# Tuning an antibody Fv against a HicA family toxin

Target, a bacterial type II toxin-antitoxin system HicA family toxin: MKLPRSLSGADLVAALKRLGYQQTRQAGSHVRMTLSFPRQAHLTVPLARAIPTGTLAALIKDAATHLDTTVEDVLSKIR

Starting antibody Fv: VH: EVQLLESGPELVRLGASVKVSCKASGYTFTDYTMYWVKQSHGKSLEWIGYIDTEDGVTSYNQKFKGKATLTVDKSSSTAFMHLNSLTSEDSAVYYCARLDYDSSTKYYEDYWGQGTSVTVSS VL: DIVMTQAAPSVPVTPGESVSISCRSSKSEFDTGVIMYWYWFLQRPGQSPQLLIYRDEPGTSGVPDRFSGSGSGTAFTLRISKVEAEDVGVYYCMQSGVNQMTFGGGTKLDVK

Predicted structure:
């Protein structure tokens, strides 16, 4: 997959909210995101100025699975 | 053997409150969102809201904000819906439901309570 | 909110015939930019609703092959081939998306 060169935690949280996640709590430098449609699922997003590429890739893959969609579709909603 | 067992029928007066329970069994309660749906006699289904059973996060149909309050008790694997300030328009059958992928079957599956009839009388 | 419309309140059918039930959304996924999930439920007389179709696929492993769903844009169709007497009931379409769930008004399948 082709990832953005860098993405902040805040930007990813905003994108996930557009995809249907809700922010449920913040624990230090991490934010818990909760999805209820199409399934109950959770993600933990680091509030870094730039999320490490490996972490970003894993979060996007997990989001695509939770949302029952493609990685490409999730990426299109982030950019 | 997933079951959602709702509390029994309620006959209540105008202006009173009612609390409907939904006891879950046969699965890990905190893995699945609980949905609540209203069906007035002879009418379509209408969602009320839902609650994330792990985090307690709720979302409500705007029509039911202030009317319905959703809660869970993890220790008893039970979801609750509280309706306040009842009017005749609240007379309906109320369902709890689980709608989600089952990771083992890989089908999107549903389980519904048997429905709780609420009748609001003057 | 997205409104789901089932224009036909009832459809009469003879066992062995095929039937299509239509549902239309007020907006498409392309209009909103929000992922939309669609469903078909059957409610038989005196029973709770039962999922038949999630998007284009059976909702449970027990749904007969004669039920199929399709959807594009704002138009969604449930097709029942070779209707059986047990298929009587009210069919509801539903959509879910970002924190919303909306049912259609229902279509009664009147099996003669």
């Amino acid at each position: 997959m082709k990832l953005p060169r860098s993405l902040s935690g805040a930007d990813l949280v905003a994108a996930l909210k557009r995809l249907g996640y809700q922010q449920t709590r913040q624990a230090g430098s991490h934010v818990r995101m909760t999805l209820s449609f199409p399934r109950q699922a959770h993600l933990t997003v680091p509030l870094a100025r730039a999320i490490p590429t490996g972490t970003l890739a894993a979060l996007i893959k997990d989001a695509a699975t939770h949302l029952d969609t493609t990685v490409e579709d999730v990426l299109s909603k982030i950019r | 053997e997933v079951q959602l067992l709702e509390s029994g029928p309620e006959l209540v007066r105008l202006g009173a409150s009612v609390k409907v329970s939904c006891k879950a069994s046969g699965y890990t309660f905190t893995d699945y969102t609980m949905y609540w749906v209203k069906q007035s006699h002879g009418k379509s289904l209408e969602w009320i809201g839902y609650i994330d059973t792990e985090d307690g996060v709720t979302s409500y149909n705007q029509k039911f904000k202030g009317k319905a309050t959703l809660t869970v008790d993890k220790s008893s694997s039970t979801a609750f819906m509280h309706l306040n300030s009842l009017t005749s328009e609240d007379s309906a059958v109320y369902y709890c439901a689980r709608l989600d992928y089952d990771s083992s079957t890989k089908y999107y599956e549903d389980y519904w309570g048997q429905g709780t009839s609420v009748t609001v009388s003057s | 909110d997205i409104v789901m419309t089932q224009a036909a309140p009832s459809v009469p059918v003879t066992p062995g015939e095929s039937v299509s039930i239509s549902c239309r959304s007020s907006k498409s996924e392309f209009d909103t930019g929000v992922i939309m999930y669609w469903y078909w439920f059957l409610q038989r007389p005196g029973q709770s609703p039962q999922l038949l179709i999630y998007r284009d696929e059976p909702g449970t492993s027990g749904v007969p092959d004669r039920f199929s769903g399709s959807g594009s844009g704002t138009a969604f169709t449930l097709r029942i081939s070779k209707v059986e007497a047990e298929d009587v009931g009210v069919y509801y379409c539903m959509q879910s998306g970002v924190n919303q769930m909306t049912f259609g008004g229902g279509t009664k399948l009147d099996v003669k």

The site centers on the target's S36–Q40 loop, flanked by strand residues T24, R32 and T34 and by a helix-to-loop stretch at L67–T69. Binder residues are labelled heavy or light, and numbering runs sequentially along each chain. All structures and binding outcomes here are computed, not measured in a laboratory.

## Trial 1

Do light Y37->I and light M101->S make the starting design stick better to the target?

Prediction: No, they make binding far worse. The variant cannot be placed reliably on the target. Originally, light Y37 rests against target P38 and L67 and hydrogen-bonds to the L67 backbone, while light M101 meets target F37. Shrinking both may leave this nonpolar patch poorly covered. The starting design remains the current lead.

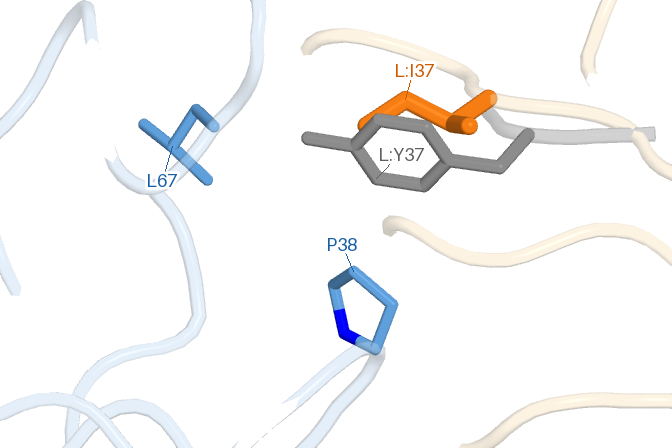
Light Y37->I, with the old side chain gray, the new one orange, and target P38 and L67 blue. In every panel, a dashed line is a polar contact in that particular model; the discussion ignores those that don't recur across predictions.

## Trial 2

Does heavy Y101->L leave binding better or worse than in the current lead?

Prediction: Neither; binding looks about equal. Leucine gives up tyrosine's contact with target R39 and hydrogen bond to target D68, but still touches D68 and adds packing and a backbone-to-backbone hydrogen bond with target P38. Heavy K106 also gains a salt bridge to target D68. Gains and losses may cancel, and the mutation is not kept.

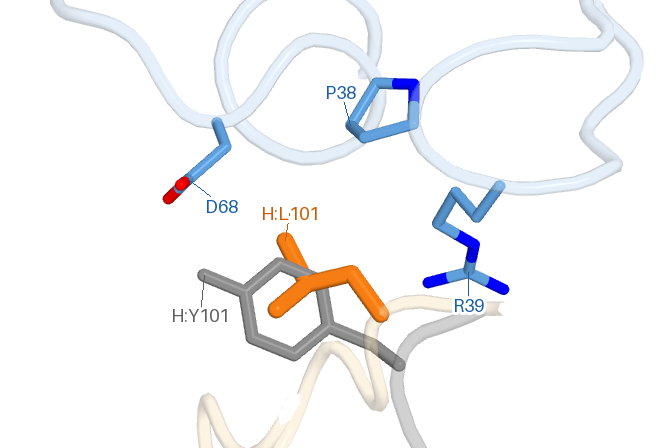
Heavy Y101->L beside target P38, R39 and D68.

## Trial 3

Is binding preserved, improved, or reduced following heavy Y50->I, heavy Y108->R and light Y37->N?

Prediction: Greatly reduced. No trustworthy complex emerges. In the current lead, these tyrosines cover target S36, P38 and L67. Removing three rings together may strip too much support from the central loop, though their separate effects are unknown.

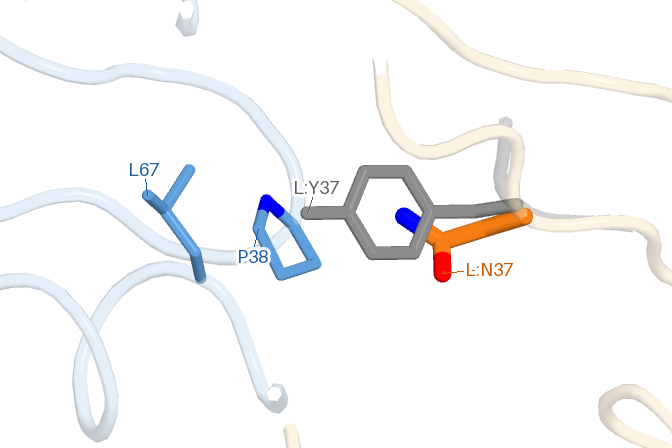
Light Y37->N, overlaid on the earlier design's pose, with target P38 and L67.

## Trial 4

Does light R55->A reduce affinity for the target?

Prediction: Yes, affinity seems to drop sharply. Light R55 forms a salt bridge with target D68 and hydrogen-bonds to its backbone. Alanine's side chain can do neither, and the variant's placement becomes uncertain. Because this mutation comes alone, it suggests that the arginine anchors the interface.

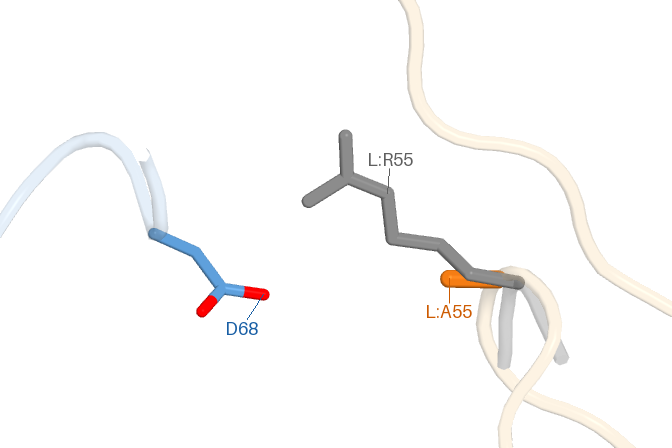
Light R55->A, overlaid on the earlier design's pose, with target D68.

## Trial 5

Would a variant with heavy T53->S, light Y54->F and light Q100->L outcompete the current lead?

Prediction: No, plausibly it would lose. Heavy S53 preserves threonine's hydrogen bonds to target Q40. Light F54, lacking a hydroxyl, loses the hydrogen bond to target D68, and light L100 loses a glancing contact with target F37. The missing hydroxyl is a reasonable suspect, but packing on target T24 and L67 also diminishes elsewhere.

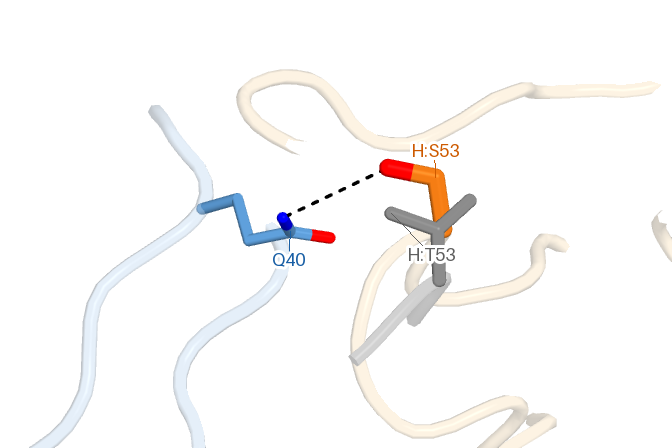
Heavy T53->S beside target Q40.

## Trial 6

Is a variant with heavy D31->N, heavy Y35->W and heavy T53->V worse at binding than the current lead?

Prediction: Yes, worse. Heavy N31 and V53 keep their backbone hydrogen bonds to target Q40, but valine cannot supply threonine's side-chain bond. Heavy W35 still meets target F37 but loses tyrosine's bond to the target S36 backbone. The lost hydroxyls may contribute, although neither is tested alone.

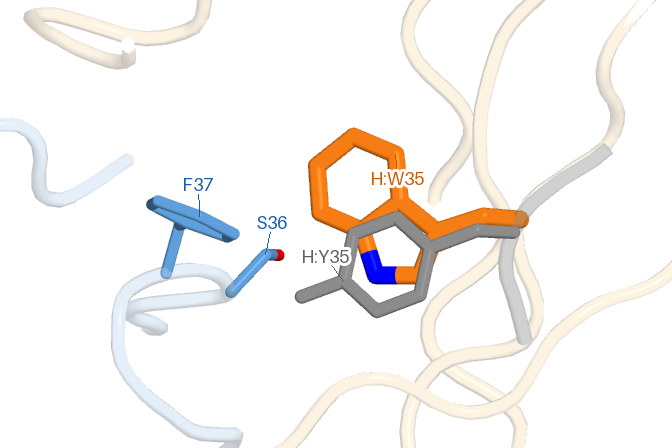
Heavy Y35->W beside target S36 and F37.

## Trial 7

Do heavy Y50->Q, heavy Y101->L and light R55->W make the binder stick better?

Prediction: No, they make binding much worse. The new contacts are too uncertain to read. Heavy Y101->L is about neutral alone, so suspicion falls on losing light R55's salt bridge to target D68, consistent with trial 4. Removing the heavy Y50 ring from target S36 may add to the cost.

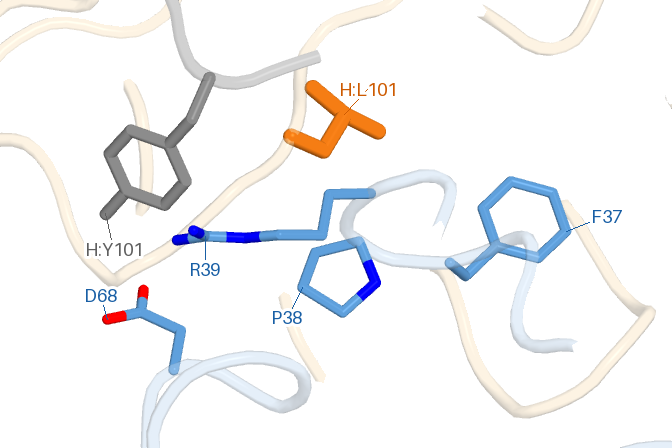
Heavy Y101->L, overlaid on the earlier design's pose, with target F37, P38, R39 and D68.

## Trial 8

Does heavy D52->K leave binding better or worse than in the current lead?

Prediction: Far worse. Heavy D52 lies against target T34 and Q40 and hydrogen-bonds to target H42. With lysine, no dependable binding arrangement appears. Its long, positive side chain may crowd this spot or be repelled by target R32, which pairs with the neighboring heavy E54 and D55.

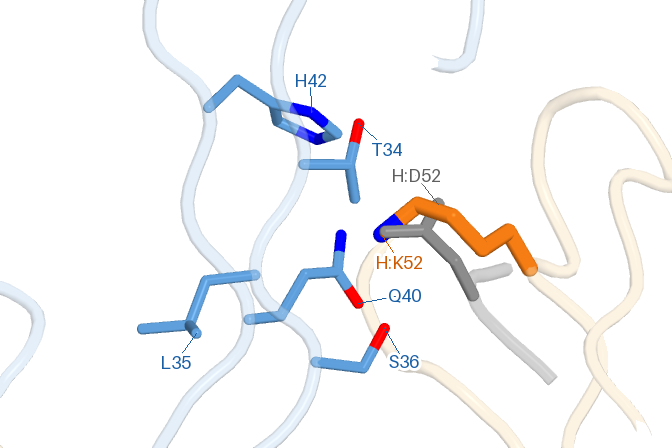
Heavy D52->K among target T34, S36, Q40 and H42.

## Trial 9

Is binding preserved, improved, or reduced following heavy Y101->N, light Y37->W and light N99->H?

Prediction: Reduced, by a wide margin. The variant's orientation is unresolved. In the current lead, heavy Y101 contacts target R39 and D68, light Y37 fits against target P38 and L67, and light N99 only grazes target Q22. Tryptophan may be too bulky, or asparagine may offer too little packing surface.

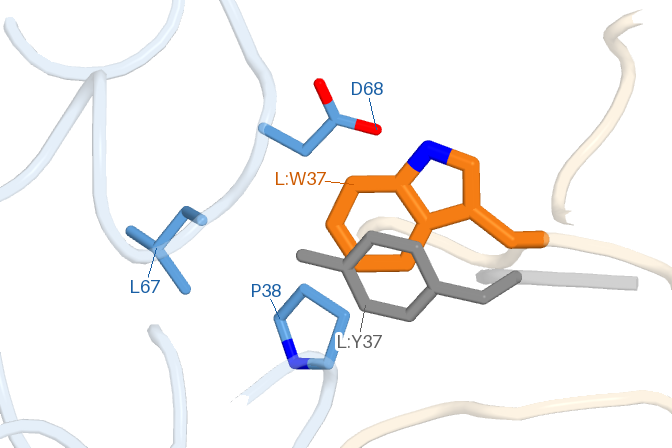
Light Y37->W, overlaid on the earlier design's pose, with target P38, L67 and D68.

## Trial 10

Do heavy Y50->P, light Y37->N and light M101->R reduce affinity?

Prediction: Yes, affinity seems to fall steeply. The original residues press against target S36, F37, P38 and L67; where their replacements sit is unclear. Asparagine and arginine probably suit this largely nonpolar surface poorly, and proline could distort the binder's backbone.

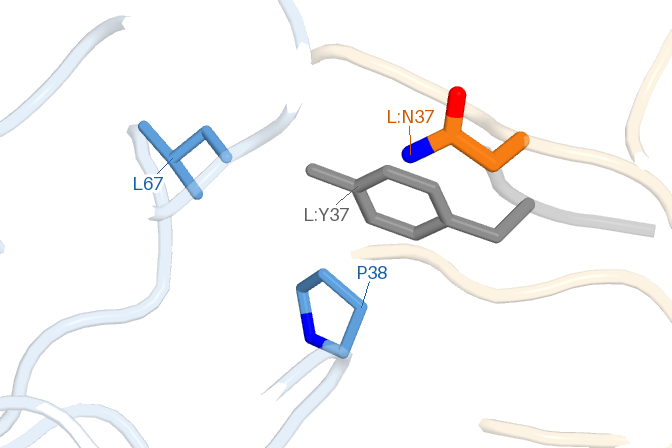
Light Y37->N beside target P38 and L67.

## Trial 11

Would a variant with heavy T33->S and light R55->G outcompete the current lead?

Prediction: No, plausibly it would lose. Its contacts cannot be assigned with confidence. Heavy T33 touches target S36 and hydrogen-bonds to target Q40, and serine at least retains a hydroxyl. Glycine removes the side chain that pairs with target D68, making it the likelier cause given trial 4.

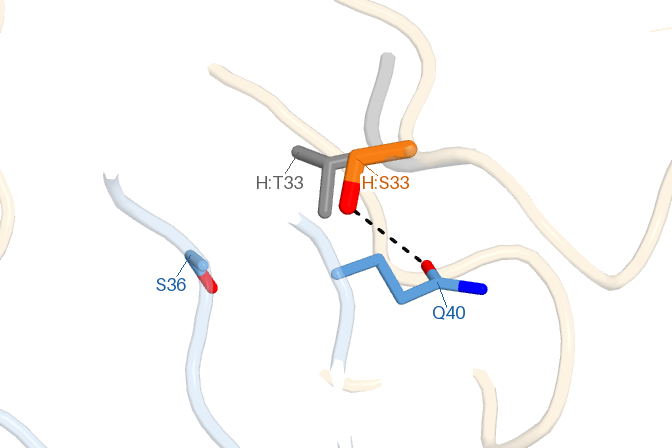
Heavy T33->S beside target S36 and Q40.

## Trial 12

Is a variant with heavy Y101->M and light G33->F worse at binding than the current lead?

Prediction: No, they are comparable. Heavy M101 keeps contact with target R39 and D68, exchanging tyrosine's hydrogen bond to D68 for a backbone bond with target P38. Light G33 only brushes target K77, and phenylalanine finds no lasting partner. The heavy Y101 hydroxyl again looks dispensable. Neither mutation is kept, so the starting design is still the current lead.

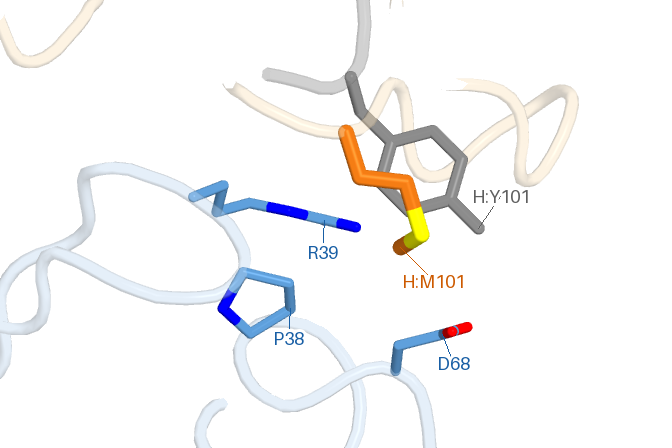
Heavy Y101->M beside target P38, R39 and D68.

## Trial 13

Do heavy Y108->M and light V98->A make the binder stick better?

Prediction: Yes, they improve binding. Yet both positions lose contacts: heavy M108 only grazes target P38, without tyrosine's hydrogen bond, and light A98 lets go of target G20. Meanwhile, heavy Y101 shifts from target R39 to P38, gaining a backbone hydrogen bond, and light Y37 reaches target F37. The smaller side chains may let their neighbors settle around the loop. Both mutations enter the current lead.

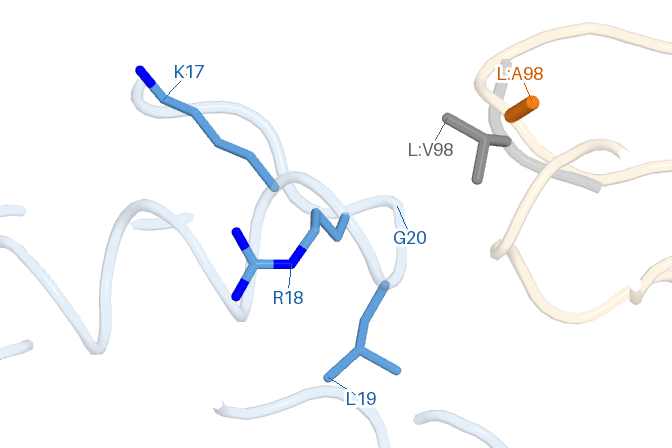
Light V98->A near target K17, R18, L19 and G20.

## Trial 14

Does light W38->R leave binding better or worse than in the current lead?

Prediction: Better. Neither tryptophan nor arginine at this CDR-L1 position makes sustained contact with the target, and nearby light I35 loses its packing against target L67. The contacts do not explain the gain. The mutation is carried forward.

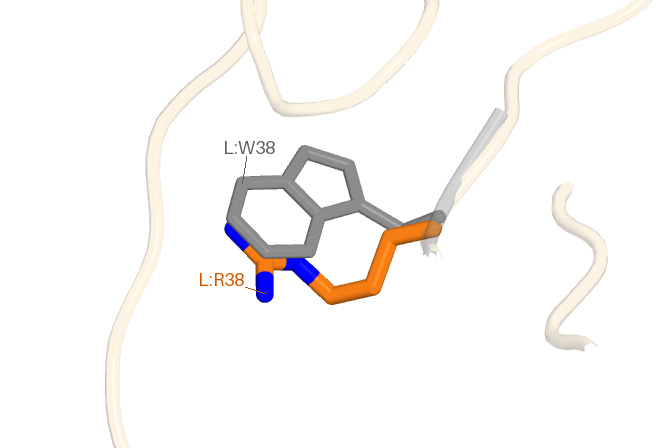
Light W38->R, with no target residue close enough to be drawn.

## Trial 15

Is binding preserved, improved, or reduced following light G33->S, light Y37->L and light Y54->G?

Prediction: Severely reduced. The variant has no convincing fit. In the current lead, light G33 is peripheral, but light Y37 covers target F37, P38 and L67, while light Y54 touches target P38 and hydrogen-bonds to target D68. Losing both rings probably hollows out this part of the interface.

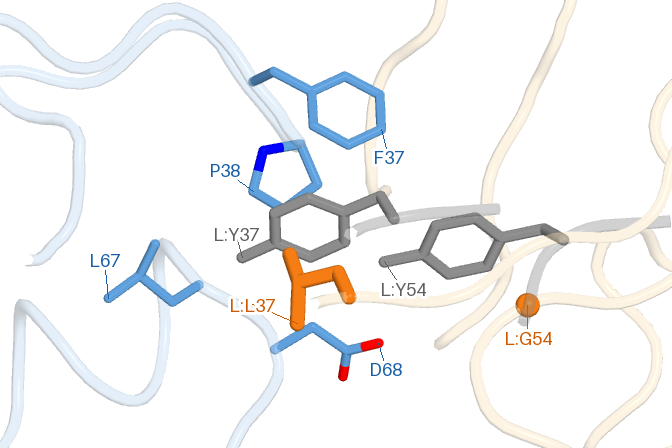
Light Y37->L and light Y54->G with target F37, P38, L67 and D68.

## Trial 16

Do heavy D52->Q, heavy S103->N and light Y37->H reduce affinity?

Prediction: Yes, affinity seems to decrease. Heavy Q52 hydrogen-bonds to target S36 instead of H42, and heavy N103 makes firmer contact with target T65. Light H37 keeps the bond to the target L67 backbone and touches target D68, but stops packing against target F37 and L67. That nonpolar coverage may matter more than the bond, though the mutations' effects are not separated.

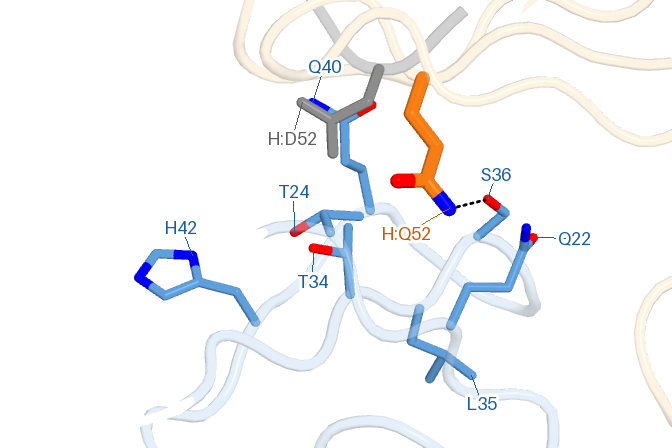
Heavy D52->Q among target T34, S36, Q40 and H42.

## Trial 17

Would a variant with heavy D31->G, heavy Y50->L and heavy Y101->L outcompete the current lead?

Prediction: Yes, plausibly it would. Heavy G31 skims target Q40 as aspartate does, and heavy L50 maintains tyrosine's packing against target S36 and F37. Heavy L101 keeps its backbone bond with target P38 but loses the hydrogen bond to target D68. Leucine appears sufficient at both positions, although no new contact accounts for the gain. All three mutations are carried forward.

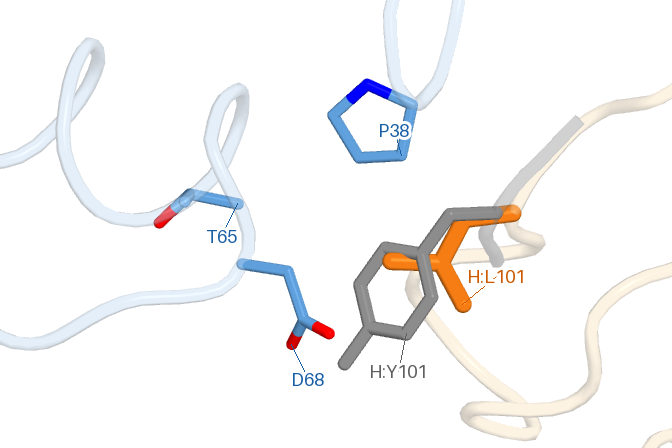
Heavy Y101->L beside target P38, T65 and D68.

## Trial 18

Is a variant with heavy D52->I, heavy D100->N and light Y37->F worse at binding than the current lead?

Prediction: No, it is better. Heavy I52 gives up target Q40 and H42 and lies against target T24 and T34, whose methyl groups may suit it. Heavy N100 turns a marginal contact into packing against target R39 and a hydrogen bond to the target Q40 backbone. Light F37 loses its hydrogen bond and its contact with target F37, but still covers target P38 and L67. The credit cannot be divided, and all three are kept.

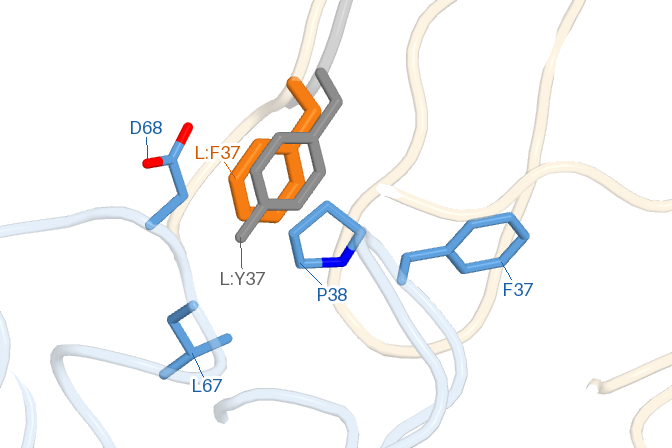
Light Y37->F beside target F37, P38, L67 and D68.

## The resulting design

The trial 18 variant is the best overall, with predicted binding far better than at the start: VH: EVQLLESGPELVRLGASVKVSCKASGYTFTGYTMYWVKQSHGKSLEWIGLIITEDGVTSYNQKFKGKATLTVDKSSSTAFMHLNSLTSEDSAVYYCARLNLDSSTKYMEDYWGQGTSVTVSS VL: DIVMTQAAPSVPVTPGESVSISCRSSKSEFDTGVIMFRYWFLQRPGQSPQLLIYRDEPGTSGVPDRFSGSGSGTAFTLRISKVEAEDVGVYYCMQSGANQMTFGGGTKLDVK

It carries heavy D31->G, Y50->L, D52->I, D100->N, Y101->L and Y108->M, together with light Y37->F, W38->R and V98->A.

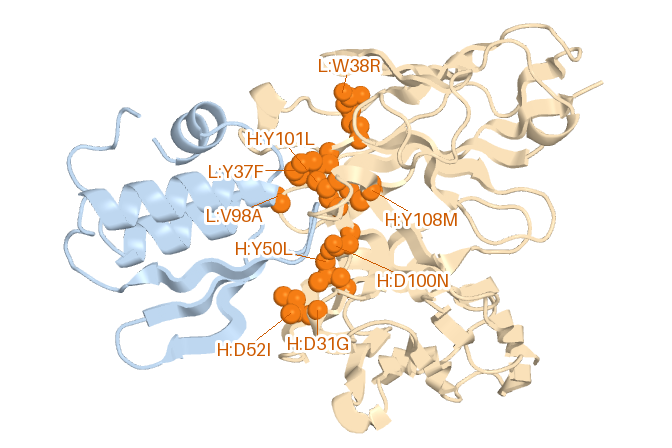
The final complex, with the target pale blue, the binder pale orange, and side chains that differ from the start as orange spheres.

## What this target wants from a binder

The predictions favor nonpolar coverage of target F37, P38 and L67, supplied by heavy L50 and L101 and light F37 and M101. At light position 37, only tyrosine and phenylalanine appear in favored designs, suggesting a preference for a six-membered aromatic ring, although every substitution there comes with other mutations. Heavy positions 50, 101 and 108 need no ring.

Around that patch, the predictions favor well-placed polar partners. Light R55 and Y54 hold target D68, heavy T33, Y35 and N100 hydrogen-bond to the target's S36–Q40 loop, and acidic heavy E54 and D55 pair with target R32. Heavy position 52 accommodates aspartate or isoleucine, and arginine is favored over tryptophan at light position 38 for reasons that remain unclear.

The clearest things to avoid are removing light R55 and placing lysine at heavy position 52, each predicted to be very costly alone. Combined mutations argue more tentatively against small, polar, aliphatic or oversized residues at light position 37, and against losing the hydroxyls of heavy Y35 and light Y54.